# Variants of an antibody Fv against a Streptomyces ANTAR domain-containing protein

## Target and starting interface

The target was an ANTAR domain-containing protein from Streptomyces, and the sequence used may represent only one of its domains. The site lay mostly on helices, where many acidic side chains were interspersed with nonpolar ones.

Target sequence: MSADTAAAVAAIRLGLQTLRHTALGDTADHEDQAHVLQALYDDRHREGSVLGMVSDMLTDLGLTLGDQGAEDAAEAVDEAAAYVQDSAGLRLERARTVLTGQRNRT

Starting Fv: VH: QVQLVQSGAEVKKPGASVKVSCKAFGYTFVKYYIHWVRQAPGQGLEWVGLIGRGRGATNYAQKFQGRVTMTRDTSISTAYMELSRLRSDDTAVYYCARILHPSGLFRTFDYWGQGTMVTVSS VL: DIQMTQSPSSVSASVGDRVTIACRASQSIFGHVNWYQQRPGKAPQLLIYAAWMLASGVPSRFSGSGSGTDFTLTINSLQPEDFATYYCQQSESLPPTFGGGTKLEIK

Backbone model:
Amino acid sequence: MSADTAAAVAAIRLGLQTLRHTALGDTADHEDQAHVLQALYDDRHREGSVLGMVSDMLTDLGLTLGDQGAEDAAEAVDEAAAYVQDSAGLRLERARTVLTGQRNRT
Amino acid sequence: QVQLVQSGAEVKKPGASVKVSCKAFGYTFVKYYIHWVRQAPGQGLEWVGLIGRGRGATNYAQKFQGRVTMTRDTSISTAYMELSRLRSDDTAVYYCARILHPSGLFRTFDYWGQGTMVTVSS
Amino acid sequence: DIQMTQSPSSVSASVGDRVTIACRASQSIFGHVNWYQQRPGKAPQLLIYAAWMLASGVPSRFSGSGSGTDFTLTINSLQPEDFATYYCQQSESLPPTFGGGTKLEIK
């Protein structure tokens, strides 16, 4: 693993630890949790959300691998990209909608 | 603005071939899958096949295997479907459609061409 | 192949009514179902994807629900422009397969 890759992973770990504390810390409420869910995935602003950015990167990587002839790898990466956004991401969107809808009903 | 524009209506005799074109606008054509779906008059929707992104791998519905060829020209953002040995029951509107997610999983057709009527009669 | 059974095949309703259309898959599709609207002489248009997600530009009177094998499309406060045929489609596996359609006629 390159030094650049290791540094990138360390930065991502720090960001995820911060999100974890915001959602699960002693004083976290449903508003905090909804904000963290939105940071992880926002269907109206996909490119600004964590899972949206991951899906976009994997999508471009899959195309590149396919162009290089690594077809089995490209398929696996394409599947990963779709599951991150359209399965995991959309389920987080639903969870956030429920949290904000329950709050709005009071 | 995403748009798929198809070639005009065709009238063919049994045994002939037809080639329908689908030109894409408003997005990066090479990144997305294109599928073909047909609809016989007064009937429902039937999947014909797909052409993938990148190298353009194809997958055809079993009933069309050996009679359909899907190709594309990425330099002009155009996909093609050619159907050979036409029969009267191939009379249908043929649509091209894009898959919502660029990777092609969860085959959600978010944009459709206007359709191309292919009439096969003696 | 996964079969999609759609009901009813047709329905008549008045403006302002609530309409529900059902779709059943021959096996579990894990919420991977799409709904399309097709107006006469036009191509299908995506309404709902992933069972419940509204496609861009679709009015909020449309909603989807369901899980496993049983899914519904609901139109609240029916409008004149909603006269069309509606199709469900499973997006779980190849080949993608469609329901037989539901023709909605406005009284």

All structures and outcomes reflect how a predictive model saw the interface, and none was measured in a laboratory. Binder residues carry H: or L: for the heavy or light chain, and residues without a prefix belong to the target. Numbering runs sequentially along each chain and follows no antibody scheme.

In the starting model, H:Lys31, H:Arg53 and H:Arg55 formed salt bridges with Asp60, Asp78 and Glu71, respectively. In CDR-H3, H:His101 lay against Gln85 and Asp86, H:Pro102 against Thr59, and H:Leu105 and H:Phe106 against Ala82 and Tyr83. On the light chain, L:Tyr49 and L:Met53 met Asp43, while L:Trp52 rested on Glu93 and Arg94. Each step was built on and compared with the best design so far, called the reference.

## CDR-H3 and the surrounding contacts

Step 1 changed H:histidine 101 to asparagine, and the calculation showed no clear preference. The histidine ring had packed against Gln85 and Asp86, whereas the smaller amide touched Asp86 and hydrogen-bonded to it. H:Arg55 also came to rest on Asp67. The exchange appeared roughly even, and the reference was retained.

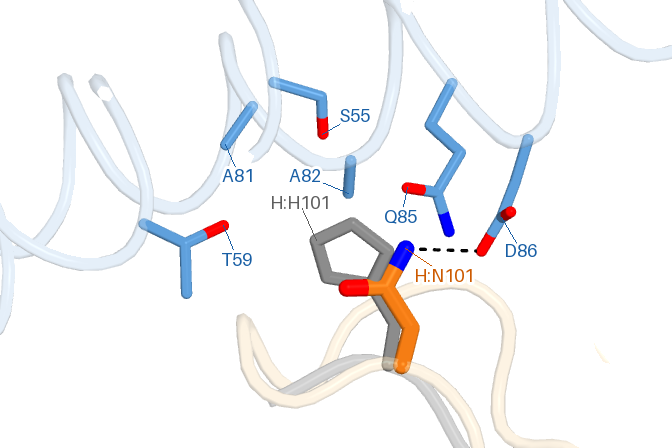
H:histidine 101 (gray) to asparagine (orange), with target residues in blue, including Gln85 and Asp86. The close-ups each come from a single predicted structure, whose polar contacts are dashed; a bond that most other predictions lack is treated as absent in the text.

In step 2, H:phenylalanine 106 to tryptophan left predicted binding about the same and was not kept. Phenylalanine had contacted Ala82, Tyr83, Asp86 and Ser87, but the larger indole packed only against Ala82. A bigger aromatic ring thus brought no broader contact.

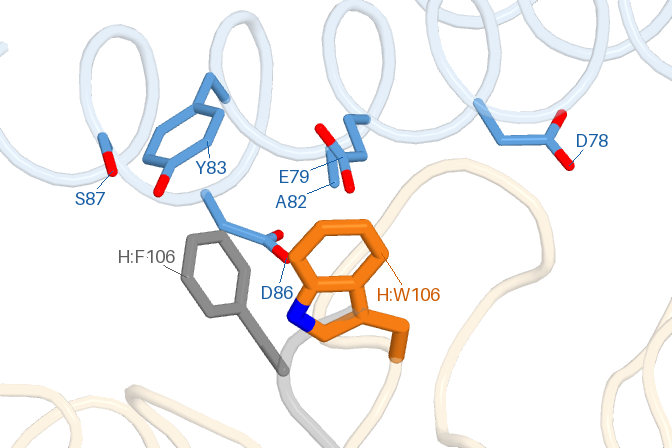
H:phenylalanine 106 to tryptophan, with target Ala82, Tyr83, Asp86 and Ser87.

Step 3 combined H:arginine 53 to glutamine, H:histidine 101 to tyrosine and H:serine 103 to tyrosine, and was strongly disfavored by the calculation. The variant could not be placed reliably on the target and was dropped. Arginine had paired with Asp78 and hydrogen-bonded to the Thr59 backbone, while serine had only grazed Asp78 and Ala82. Loss of the charge or crowding by the new rings could have been responsible, but their effects were not separable.

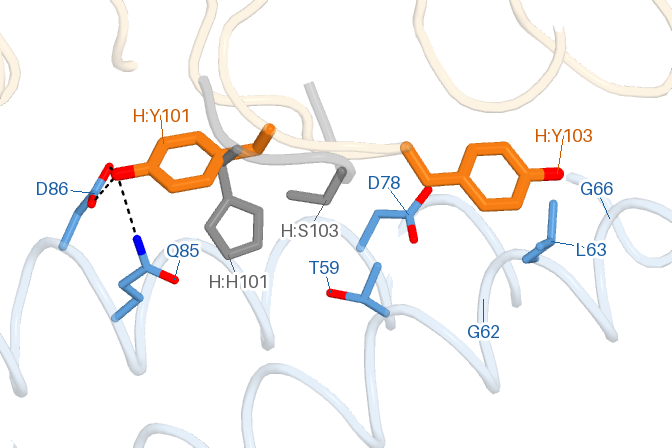
H:histidine 101 to tyrosine and H:serine 103 to tyrosine, with target Thr59, Asp78, Gln85 and Asp86.

The step 4 variant, carrying H:histidine 101 to threonine, H:leucine 105 to lysine and L:tryptophan 52 to asparagine, was expected to be a weaker binder and was set aside. All three original side chains had packed against the target, at positions from Ala82 to Arg94. Their replacements may have fitted these surfaces less well, although no dependable pose was available to show it.

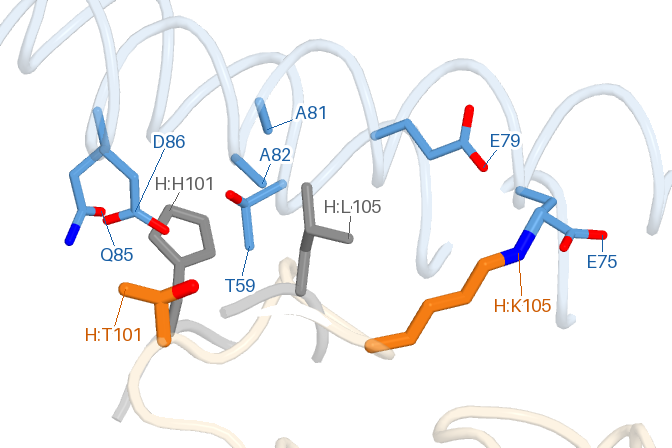
H:histidine 101 to threonine and H:leucine 105 to lysine, with target Glu79, Ala82, Gln85 and Asp86.

Step 5, L:tyrosine 49 to asparagine, was disfavored by the calculation, so the tyrosine stayed. This framework residue had hydrogen-bonded to Asp43 and leaned on Leu90. The variant's placement was uncertain, but asparagine was probably too short to serve both the polar and the nonpolar partner.

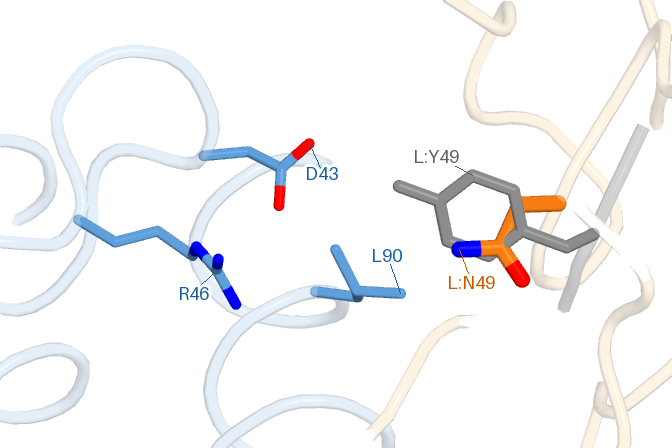
L:tyrosine 49 to asparagine, with target Asp43, Arg46 and Leu90.

With H:histidine 101 to aspartate, step 6 came out level with the reference and did not replace it. Ring packing gave way to a salt bridge with Arg46 and a hydrogen bond to Gln85. The pose shifted, bringing H:Tyr33 into a hydrogen bond with Asp78 and H:Arg55 against Asp67 and Gly69. However, H:Arg55 lost its bridge to Glu71, and packing was lost at Thr59 and Asp86, which may have offset the gains.

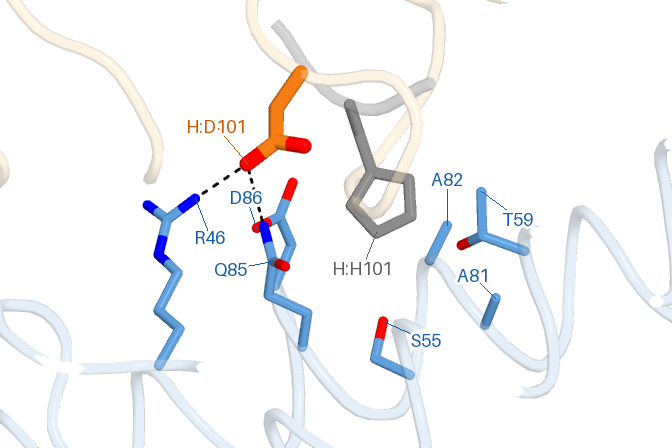
H:histidine 101 to aspartate, with target Arg46, Gln85 and Asp86.

## The light-chain and heavy-chain loops

Step 7 introduced L:glycine 31 to alanine, which was favored by the calculation and entered the reference. Neither residue at this CDR-L1 position made a consistent contact with the target, although L:Ala50 newly packed against Leu90. Alanine restricts the backbone more than glycine and may have steadied the loop, but direct contacts did not explain the gain.

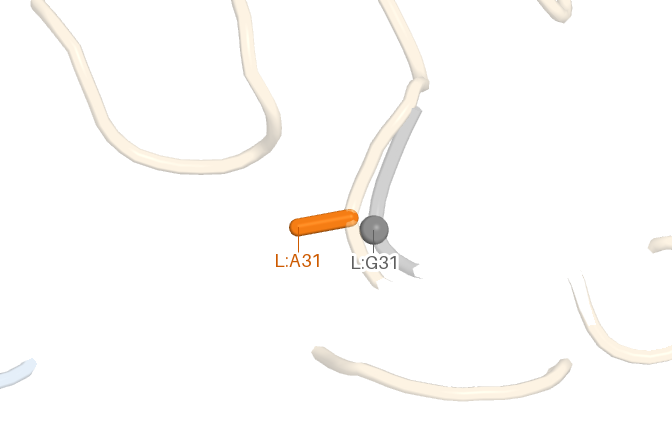
L:glycine 31 to alanine, with the old binder laid onto the new pose and no target residue near enough to be drawn.

Step 8 joined H:lysine 31 to alanine, H:leucine 105 to glycine and L:tryptophan 52 to aspartate, giving a variant expected to be a much weaker binder. It had no credible pose and was discarded. The mutations removed the lysine that had paired with Asp60 in the starting model, stripped away leucine packing and put an acid where tryptophan had met Glu93 and Arg94. Any of these could have contributed.

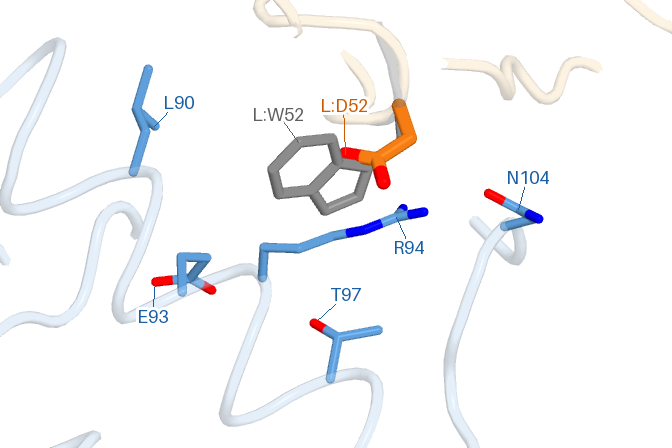
L:tryptophan 52 to aspartate, with the variant laid onto the earlier design's pose beside target Leu90, Glu93 and Arg94.

In step 9, H:leucine 105 to glycine alone was strongly disfavored by the calculation and was not retained. Leucine had covered Ala82 and Tyr83, and without it the model found no reliable arrangement. In this background the loop apparently depended on that packing or tolerated the added flexibility poorly. This mutation could have accounted for much of the loss in step 8.

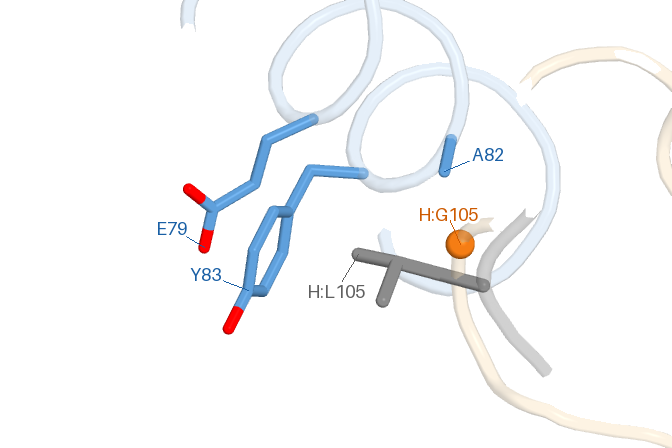
H:leucine 105 to glycine, with target Glu79, Ala82 and Tyr83.

Step 10, H:alanine 57 to arginine, made little difference to predicted binding, and the reference stood. Alanine had no persistent partner, whereas arginine reached from CDR-H2 to form salt bridges with Glu71, Asp72 and Glu75. Meanwhile L:Tyr49 lost its packing against Asp43. That loss, or the cost of removing water from charged groups, may have cancelled the benefit.

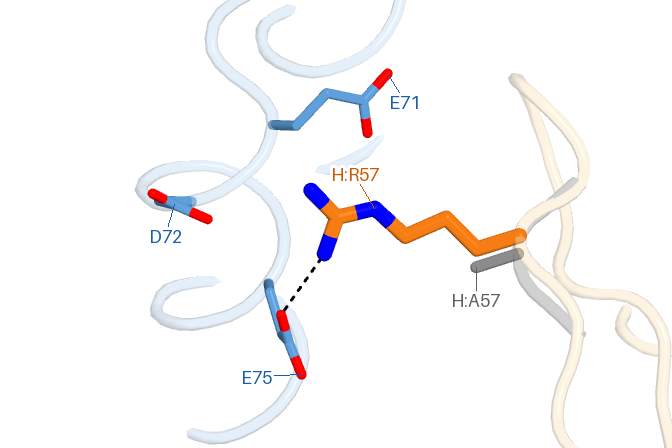
H:alanine 57 to arginine, with target Glu71, Asp72 and Glu75.

Step 11 applied H:histidine 101 to asparagine to the updated reference, and the calculation was again indifferent. Here histidine had lain against Arg46 and Gln85. Asparagine instead touched and hydrogen-bonded to Asp86, while H:Ser103 settled against Asp78. One set of contacts seemed to substitute for the other, and histidine was kept.

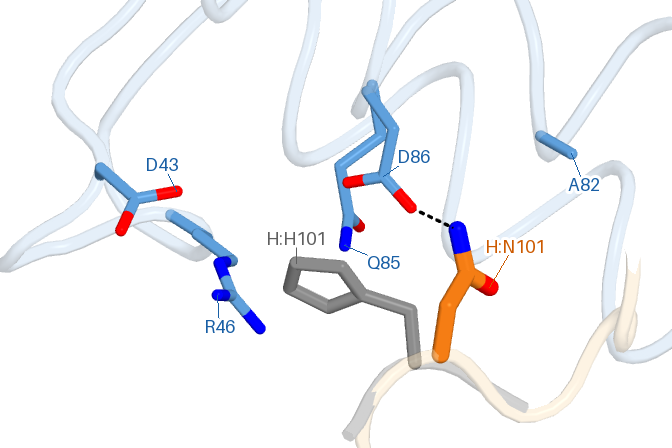
H:histidine 101 to asparagine, with target Arg46, Gln85 and Asp86.

After L:histidine 32 to glutamate in step 12, the Fv was expected to be a weaker binder, and the mutation was rejected. Histidine had hydrogen-bonded to the backbone of Asp86, but glutamate only brushed Asp86 and Arg91. A carboxylate cannot donate a hydrogen bond to a backbone carbonyl, and it may also have been repelled by the aspartate side chain.

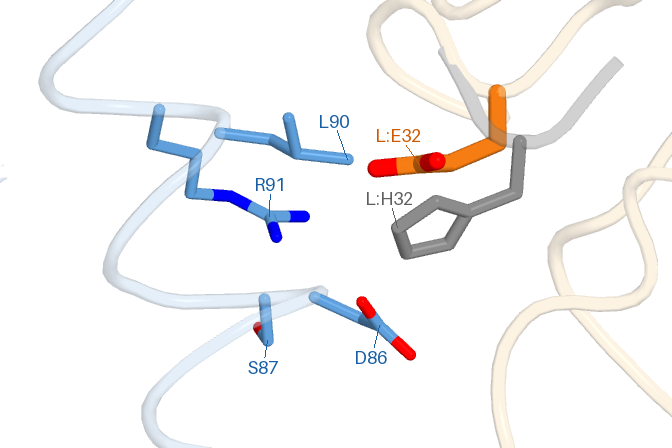
L:histidine 32 to glutamate, with target Asp86, Ser87, Leu90 and Arg91.

Step 13 combined H:arginine 55 to tyrosine, H:leucine 105 to asparagine and L:leucine 54 to glutamate, and was neither favored nor disfavored. Tyrosine preserved packing against Glu71 without the salt bridge. Asparagine exchanged the Ala82 and Tyr83 contacts for packing and a backbone hydrogen bond with Asp86. L:Glu54 kept the hydrogen bond to Arg44, which came from the binder's backbone. Elsewhere H:Ser103 gained a hydrogen bond to Arg46 and H:Pro102 left Thr59. These changes may have balanced, and none was carried forward.

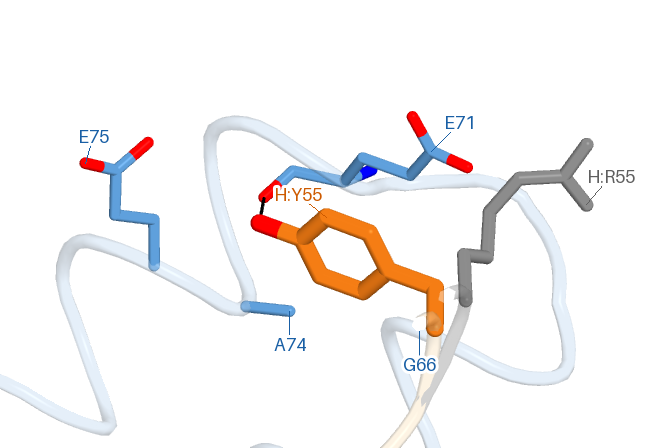
H:arginine 55 to tyrosine, with target Gly66, Glu71, Ala74 and Glu75.

Step 14 combined H:valine 30 to arginine, H:leucine 105 to glycine and L:methionine 53 to lysine, and the variant was expected to be a stronger binder. It became the reference. Valine had scarcely reached Leu63, whereas arginine lay against it and paired with Asp67. Methionine had rested on Arg44 and Glu93, whereas lysine formed salt bridges with Asp43 and Glu93. Glycine made only glancing contact with Ala82 and Asp86.

The pose also shifted. H:Tyr33 hydrogen-bonded to Asp78, H:His101 left Arg46 and hydrogen-bonded to Gln85, and H:Arg53 packed against Leu63. The bonds from H:Lys31 to Asp60 and from L:Tyr49 to Asp43 were lost. Since glycine alone had been strongly disfavored, the new cations may have supported a pose less dependent on leucine, although no individual contribution was isolated.

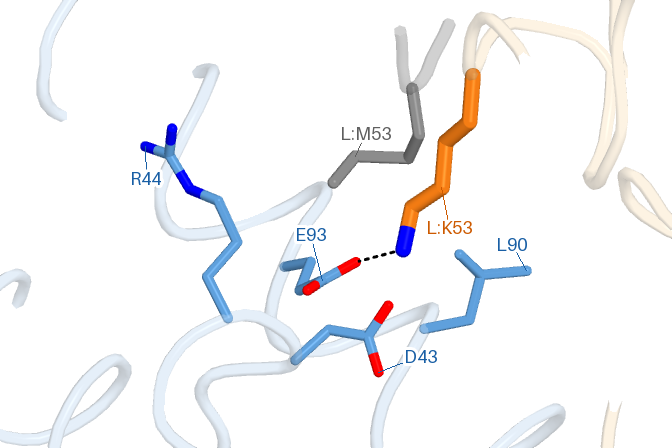
L:methionine 53 to lysine, with target Asp43, Arg44, Leu90 and Glu93.

## CDR-H2 and its neighbors

In step 15, H:arginine 55 to serine left expected binding essentially unchanged and was not adopted. In this reference the arginine lay against Gly66 and Gly69 without a salt bridge, so there may have been little to lose. Serine touched Glu71 instead, and L:Trp52 gained packing against Glu93.

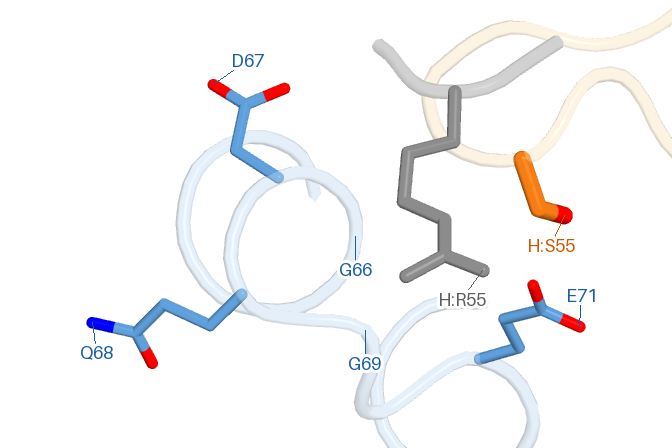
H:arginine 55 to serine, with target Gly66, Gly69 and Glu71.

Step 16, comprising H:arginine 30 to methionine, H:arginine 55 to histidine and H:phenylalanine 106 to valine, was disfavored by the calculation and dropped. Methionine lost the Asp67 salt bridge and hardly reached Leu63. Histidine packed against Gly66 and Glu71 and hydrogen-bonded to the Gly66 backbone. Valine stayed on Asp86, adding a backbone hydrogen bond, but gave up Ala82 and Tyr83, while H:Ser103 traded Asp78 packing for a hydrogen bond to Gln85. The lost charge pairing and aromatic packing may together have outweighed the new bonds.

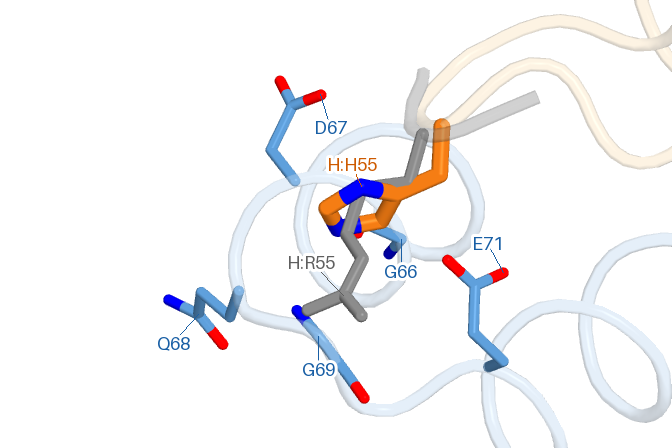
H:arginine 55 to histidine, with target Gly66, Gly69 and Glu71.

Changing H:arginine 53 to tyrosine in step 17 gave a variant expected to be a weaker binder, so arginine remained. Tyrosine still packed against Leu63, and it touched and hydrogen-bonded to Asp78, but the salt bridge and the bond to the Thr59 backbone were gone. Among other rearrangements, H:Lys31 and L:Tyr49 regained their bonds to Asp60 and Asp43, while H:His101 and L:Ser67 lost theirs to Gln85 and Arg94. A neutral hydroxyl appeared to be an incomplete substitute for a cation with several hydrogen-bond donors.

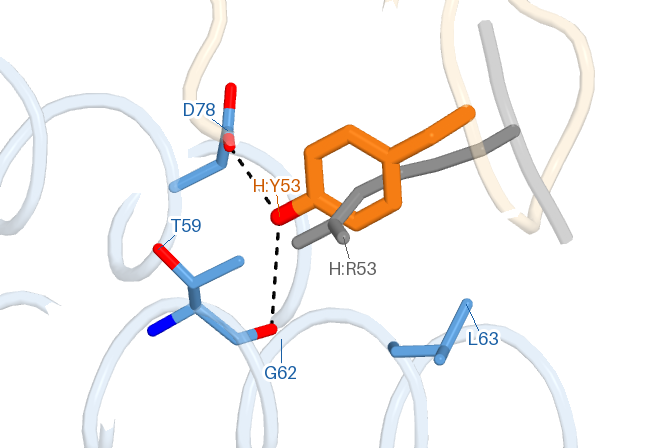
H:arginine 53 to tyrosine, with target Thr59, Gly62, Leu63 and Asp78.

Step 18, H:alanine 57 to arginine, was favored by the calculation and taken into the reference. Where alanine had lacked a stable contact, arginine formed salt bridges with Asp72 and Glu75. L:Trp52 gained packing against Glu93, and L:Ser67 lost its hydrogen bond to Arg94. The same mutation had been neutral in step 10 despite similar salt bridges. The altered pose may have mattered, but the contacts alone did not explain the difference.

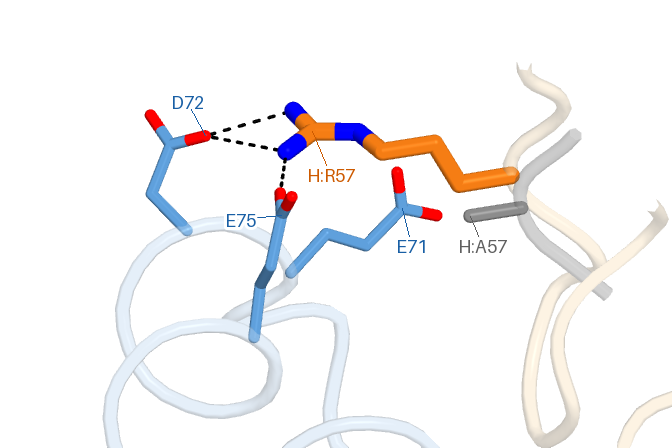
H:alanine 57 to arginine, beside target Glu71, Asp72 and Glu75.

## The interface as a whole

The best design was that of step 18, which carried L:glycine 31 to alanine, H:valine 30 to arginine, H:leucine 105 to glycine, L:methionine 53 to lysine and H:alanine 57 to arginine. It was expected to be a much stronger binder than the starting Fv, and its interface was predicted with moderate confidence.

Final Fv: VH: QVQLVQSGAEVKKPGASVKVSCKAFGYTFRKYYIHWVRQAPGQGLEWVGLIGRGRGRTNYAQKFQGRVTMTRDTSISTAYMELSRLRSDDTAVYYCARILHPSGGFRTFDYWGQGTMVTVSS VL: DIQMTQSPSSVSASVGDRVTIACRASQSIFAHVNWYQQRPGKAPQLLIYAAWKLASGVPSRFSGSGSGTDFTLTINSLQPEDFATYYCQQSESLPPTFGGGTKLEIK

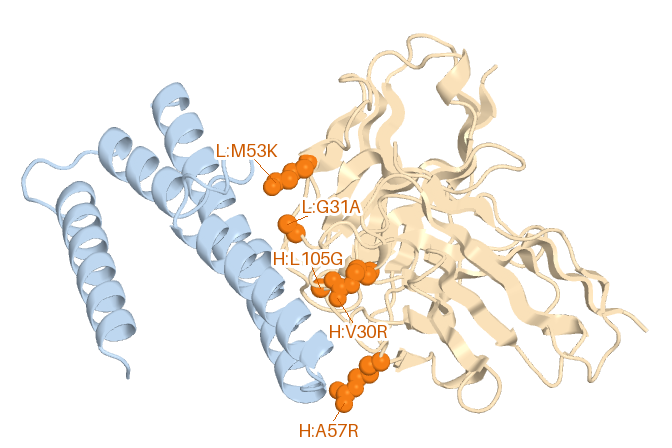
The final complex, with the target in pale blue, the binder in pale orange and side chains that differ from the start as orange spheres.

Overall, the predictions favored long, positively charged side chains facing the target's acids: H:Arg30 at Asp67, H:Arg53 at Asp78, H:Arg57 at Asp72 and Glu75, and L:Lys53 at Asp43 and Glu93. Single mutations supported H:Arg53 and, in the later background, H:Arg57. Packing came from H:Pro102 on Thr59, H:Phe106 on Ala82, Tyr83 and Asp86, L:Phe30 and L:Ala50 on Leu90, and L:Trp52 on Glu93. The calculation also preferred L:Ala31 to glycine, L:Tyr49 to a short amide, and the hydrogen-bonding L:His32 to an acid. It tolerated small polar replacements for H:His101, serine for H:Arg55 and tryptophan for H:Phe106.

The predictions argued against removing the cation that faced Asp78, against negative charge in place of L:His32 beside Asp86, and against reducing H:Leu105 to glycine on its own. That glycine was accepted only alongside H:Arg30 and L:Lys53, in a shifted pose with new salt bridges from both chains.